Swapping residues in a nanobody against a bacterial rhodanese domain-containing protein

The target was a bacterial rhodanese domain-containing protein, or one domain of it: MEFNYAGDLSPQNTWDEVKNDDNCFLVDCRSSAEWSLTGVPNLDSIGKKVVFVEWQIYPTMEKNSKFLQEISESGINKDSKIIFLCRSGARSRSAAEFLTSHGYKECYNCMEGFEGSHNEFGQRGKQNGWKFADLPWNQG

The starting nanobody was: QVQLVESGGGLVQAGGSLRLSCAASGSLSNVKLAGWYRQAPGKQRELVAAIVSEGGILYADSVKGRFTLSRDNAKNTVYLQMNSLKPEDTAVYYCNVIIGTLYWGQGTQVTVSS

Backbone model:
């Protein structure tokens, strides 16, 4: 029974996989409000582009009924390595499980996400995540 | 491949108005994000206003009530109406869109003199 997904990758491992494999895609599956307000990963220094497909749609946060269609339209195929990224890892795990159940063989979750989990003071970005790992990103 | 061209920047007195335009080379009907950002000298780029999925509009607190974001789908153009301009609004203004991937314009300078 191998219906979950291929596994978790740290933000640094995600960077390395995207850098070293032209058939590896980073999918930012956060809402469009989050892309505008908190910034996005920047892959320019390694000559790659982030693929943007929401798992849940702002403001209602209902699931994106076109998620599978939008992934397939992005030049991603079922033998591609796909690494999903969200705020802290939950939506991206759900996205990886969903694509795996639809025949995508190498779906990974970027655990920790873009902003990471809350620390003991309720703050994100102070202990893990893409931003904490000092990986490239920019506003907007 | 989408190309974005900003226009409408320039020099204006404090209290004045400008309208920025961002013309896209292709359809914006499926856009997930279309927005304006600005970068002042020595500062990081910051959000000004954005149209997000389902048509919601987000504004930075510093521009609420003064700036209005709109779009014209027939012209594939996004507009930023900037009223009651302050010297603090001086920056290069960039538009972007997300359609599959992220695209940026080259920027337009806005300078507000006192």
């Amino acid at each position: 029974m191998e219906f979950n997904y291929a596994g978790d990758l740290s933000p640094q491992n995600t960077w390395d996989e995207v850098k070293n494999d032209d058939n590896c895609f980073l999918v930012d599956c956060r809402s469009s409000a989050e892309w505008s307000l908190t910034g996005v990963p920047n892959l320019d220094s390694i000559g790659k582009k982030v693929v943007f497909v929401e798992w849940q749609i702002y403001p209602t946060m209902e699931k994106n009924s076109k998620f599978l269609q939008e992934i397939s339209e992005s030049g991603i195929n079922k033998d591609s390595k796909i690494i999903f990224l969200c705020r802290s890892g939950a939506r991206s795990r759900s996205a990886a499980e969903f694509l795996t159940s639809h025949g995508y063989k190498e779906c990974y979750n970027c655990m920790e996400g873009f902003e990471g989990s809350h620390n003991e003071f309720g703050q994100r970005g102070k202990q893990n995540g893409w931003k904490f790992a000092d990986l490239p990103w920019n506003q907007g | 491949q989408v190309q974005l061209v900003e226009s409408g920047g320039g020099l204006v007195q404090a209290g004045g108005s400008l309208r920025l335009s961002c013309a896209a080379s292709g359809s914006l009907s499926n856009v997930k994000l279309a927005g304006w950002y600005r970068q002042a000298p020595g500062k990081q780029r910051e959000l000004v206003a954005a149209i997000v999925s389902e048509g919601g509009i987000l504004y930075a607190d510093s521009v609420k009530g003064r700036f209005t974001l709109s779009r014209d789908n027939a012209k594939n153009t996004v507009y930023l109406q900037m009223n009651s301009l302050k010297p603090e609004d001086t920056a290069v203004y960039y538009c972007n869109v997300i359609i599959g991937t992220l695209y940026w314009g080259q920027g337009t300078q806005v300078t507000v003199s006192s």

All structures and outcomes described here were computed, and none was measured experimentally.

The first step made two swaps in the binder's CDR3 loop, N96P and I98L. N96 had grazed target G140, and I98 had rested against target W35 and F52. Computed binding went down sharply. L98 kept both aromatic neighbours, but P96 had no lasting contact, and binder G100 lost its backbone hydrogen bond with target F52. Proline may have distorted the loop, though either swap could have been responsible.

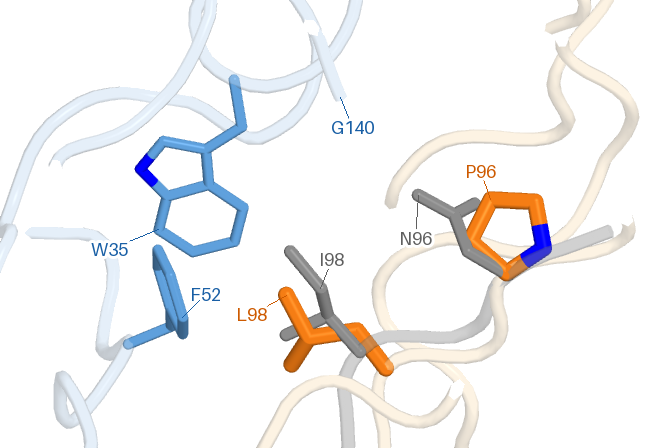
I98L and N96P are shown with old side chains in gray, new ones in orange, and target W35, F52 and G140 in blue. Each close-up shows one of several predicted models, with close polar atoms joined by dashes; the text follows the consensus of the predictions, so the two can differ.

Returning to the start, the second step paired K32M with L102E. Binder K32 had touched target W35 and formed salt bridges with target E54 and E70, while L102 had only brushed the target. The pair was predicted to be strongly deleterious, and no reliable complex emerged. Removing a positive charge that faced two acids was a plausible cause.

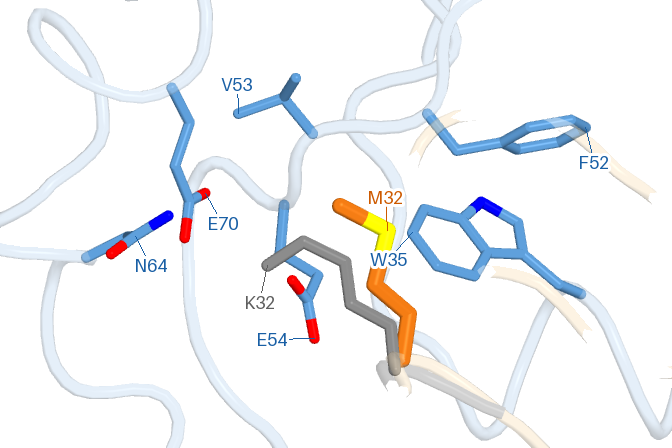
K32M is overlaid on the earlier pose near target W35, E54 and E70.

Next came V52Q and S53F in CDR2. V52 had leaned on target S32 and Y58, and S53 had hydrogen-bonded to target S32 and E54. Computed binding went down. Q52 kept the same neighbours, but F53 found no stable partner, probably because phenylalanine lacks serine's hydroxyl and needs far more room.

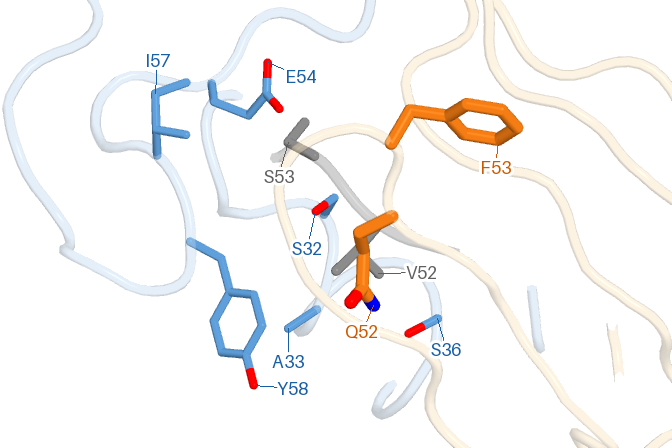
V52Q and S53F appear with target S32, E54 and Y58.

The fourth step combined G100E and L102F. Binder G100 had bonded backbone to backbone with target F52, and L102 had skimmed target V40, K49, F52 and G140. Predicted binding fell steeply, leaving the binder's placement too uncertain for contacts to explain why.

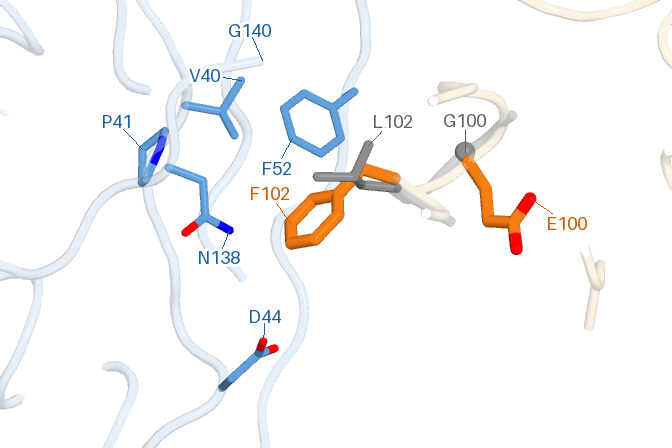
L102F and G100E appear with target V40, F52 and G140.

A50G and L58I followed. Binder A50 had lightly touched target S36, and L58 had lain against target A33, L37 and Y58. These swaps were predicted to be deleterious. G50 made no persistent contact, and I58 missed target Y58, suggesting that the packing had thinned.

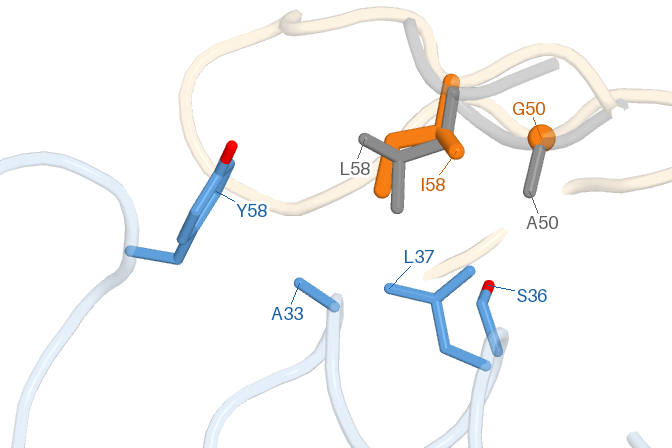
L58I and A50G appear with target A33, S36, L37 and Y58.

The sixth step tried L33I with G100I. Binder L33 had contacted target W35 and S36, while G100 had supplied the backbone bond to target F52. The prediction was neutral. That bond survived, I100 reached target S74, and I33 added target S32. However, binder K32 and L47 lost packing against target E54 and S36 respectively, which may have offset the gains.

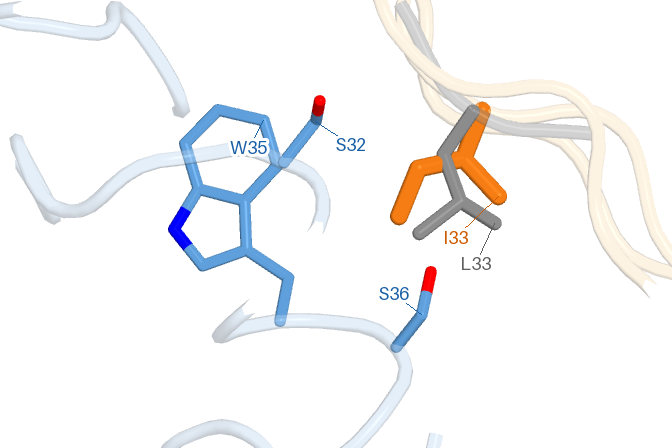
L33I appears with target S32, W35 and S36.

L33I was then paired with G100Q, from the same starting contacts. Computed binding stayed about level, so the start remained the working design. Q100 kept the bond to target F52 and added one to the backbone of target E73, while binder K32 again lost packing against target E54. Position 100 seemed to have room for a sizeable side chain.

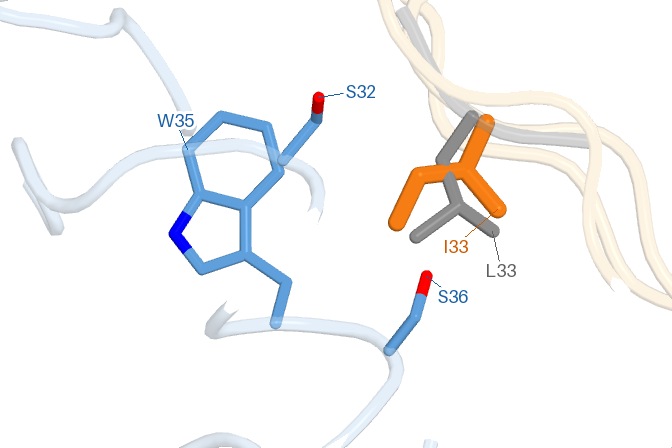
L33I from this pairing appears beside target S32, W35 and S36.

The eighth step introduced S53E and I98F, replacing the serine bonded to target S32 and E54 and the isoleucine against target W35 and F52. Computed binding dropped far, and no trustworthy arrangement was found. The glutamate may have been repelled by target E54, and the phenylalanine may have been too bulky.

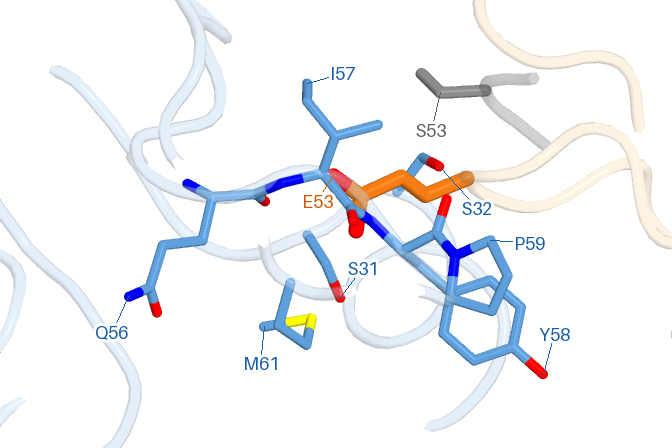
S53E is overlaid on the earlier pose near target S32, I57 and Y58.

Another step joined I98F to G100D, altering two binder residues that had contacted target F52. This was predicted to be highly deleterious, with no dependable model of the complex. Both acids tried at position 100 had now appeared in poor designs, perhaps because target E70 and E73 lay nearby, although neither was tested alone.

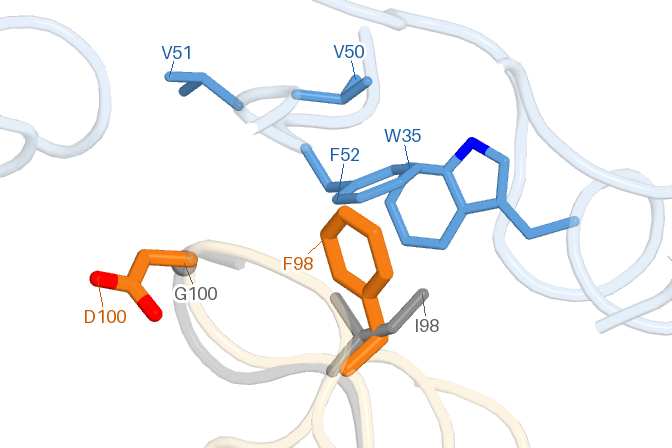
I98F and G100D are overlaid on the earlier pose near target W35 and F52.

The tenth step made S53T and E54L in CDR2. Binder S53 had hydrogen-bonded to target S32 and E54, and the binder's own E54 had rested on target I57. Computed binding went up, and both swaps entered the working design. T53 preserved the hydrogen bonds and also nestled against target E54 and I57, L54 stayed on target I57, and the backbone of binder K32 gained a bond to target S32. Threonine probably helped by adding a methyl while keeping the hydroxyl, and leucine may have suited its nonpolar neighbour, but their shares could not be separated.

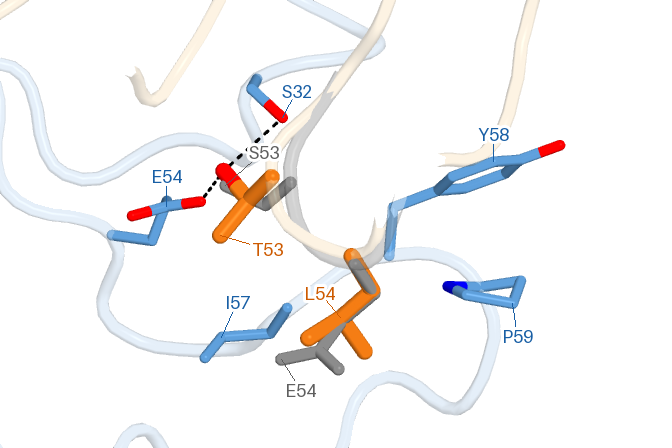
S53T and E54L appear with target S32, E54 and I57.

From this working design, T53L and L54I changed the same two residues, both of which had touched target I57. Predicted binding went down a long way. L53 still reached target I57 but lost the hydrogen bonds, and I54 had no steady partner. This fitted a need for a small hydroxyl side chain at position 53.

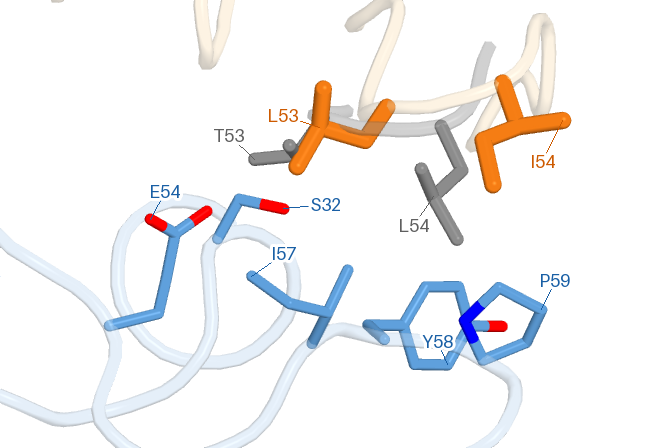
T53L and L54I appear with target S32, E54, I57 and P59.

The twelfth step combined I98F and G100A, where the binder had met target W35 and F52. The swaps were predicted to be severely deleterious, and the binder could not be placed with confidence. Since larger residues than alanine had been tolerated at position 100, the phenylalanine was the likelier cause.

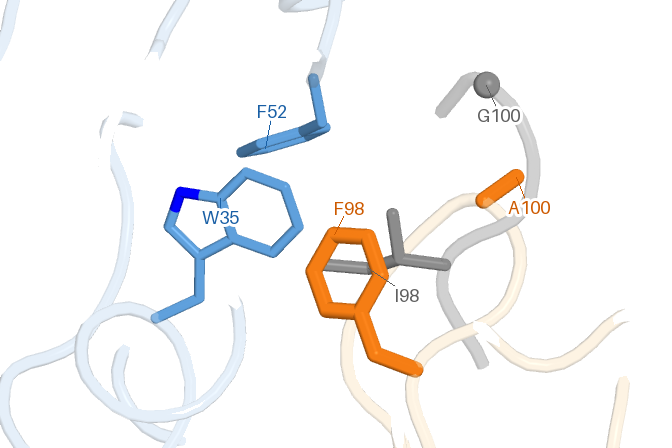
I98F and G100A appear with target W35 and F52.

L58R and I98K came next. Binder L58 had covered target A33, L37 and Y58, and I98 had covered target W35 and F52. Computed binding fell heavily, with no credible complex to inspect. Burying charges against these largely nonpolar patches was probably costly.

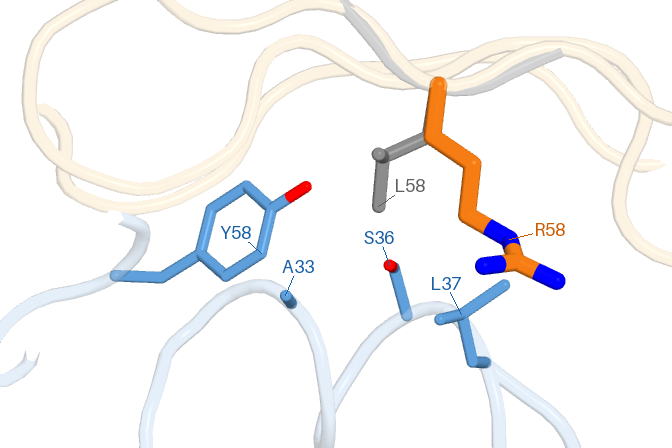
L58R is overlaid on the earlier pose near target A33, L37 and Y58.

The fourteenth step paired K32Y with I98L. Binder K32 had held salt bridges to target E54 and E70, and I98 had sat on target W35 and F52. The predicted effect was strongly deleterious. The binder shifted, Y32 touched only target F52, and L98 added target V40. Losing the salt bridges may have let the nanobody slip.

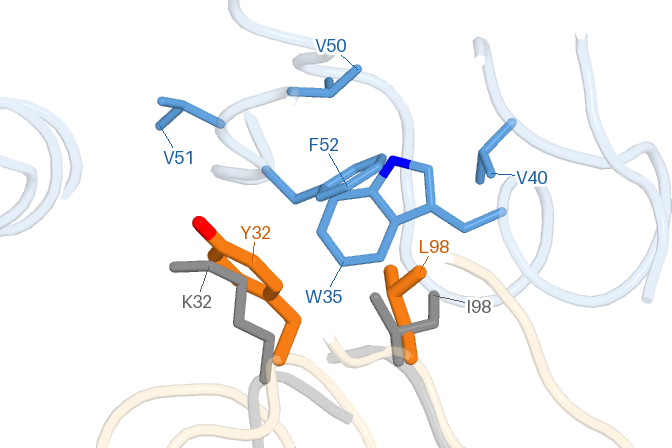
K32Y and I98L appear near target W35, V40 and F52, with the old binder overlaid on the new pose.

I98L was also tried with T101S. Binder T101 had touched target K49 and bonded to the backbone of target V50, near the contacts of I98 with target W35 and F52. Computed binding went down steeply. L98 kept its neighbours and S101 hydrogen-bonded to target K49, but binder K32 lost its salt bridge to target E54. Every design carrying I98L had fared badly, hinting that isoleucine's shape mattered.

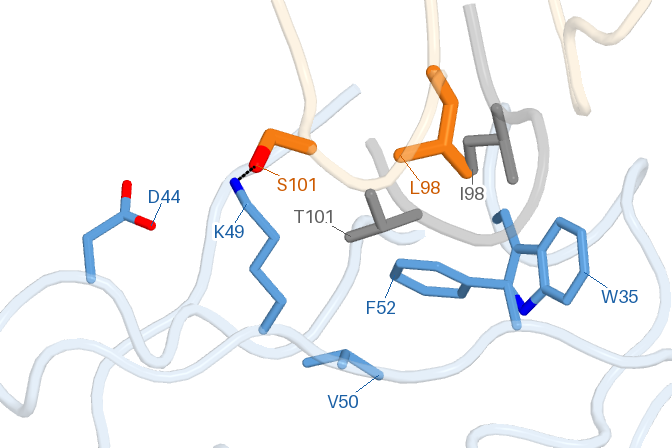
I98L and T101S appear with target W35, K49, V50 and F52.

The sixteenth step made V52T and G100L. Binder V52 had contacted target S32 and Y58, and G100 had bonded to the backbone of target F52. The pair was predicted to be beneficial and was kept. T52 added target A33, while L100 retained the backbone bond and lay against target E70 and E73. Binder L54 also reached target P59, and the backbone of L102 bonded to target K49, though binder L33 left target W35. Broader packing probably explained the gain, which could not be assigned to either swap alone.

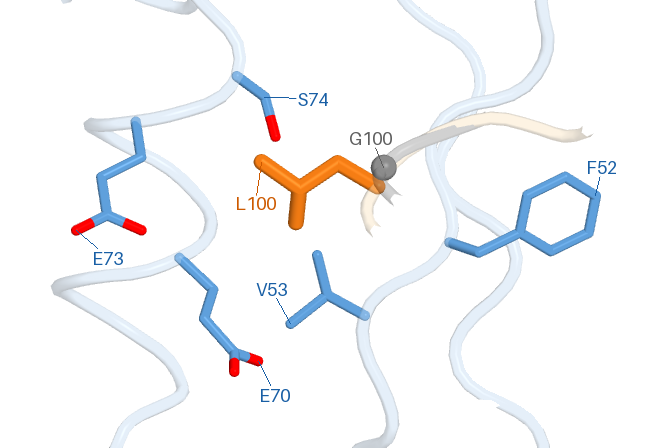
G100L appears with target F52, E70 and E73.

The best design overall carried V52T, S53T, E54L and G100L, and had a confidently modelled interface with better predicted binding than the start: QVQLVESGGGLVQAGGSLRLSCAASGSLSNVKLAGWYRQAPGKQRELVAAITTLGGILYADSVKGRFTLSRDNAKNTVYLQMNSLKPEDTAVYYCNVIILTLYWGQGTQVTVSS

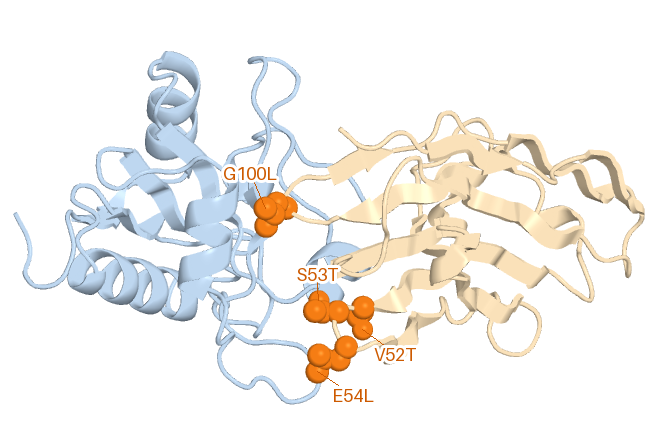
The final complex is shown with the target in pale blue, the binder in pale orange and the changed side chains as orange spheres.

Against this target, the predictions favored lysine at binder position 32 facing target E54 and E70, isoleucine at 98 against target W35 and F52, and leucine at 58 across target A33, L37 and Y58. They preferred a small hydroxyl side chain at binder position 53 for target S32 and E54, ideally threonine accompanied by leucine at 54. Binder position 100 accepted larger uncharged residues that preserved the backbone bond to target F52, with leucine doing best alongside threonine at 52. Although swaps always came in pairs, the predictions argued against replacing binder K32 or I98, removing the hydroxyl at 53, placing acids at 53 or 100, and putting charges on the target's nonpolar patches.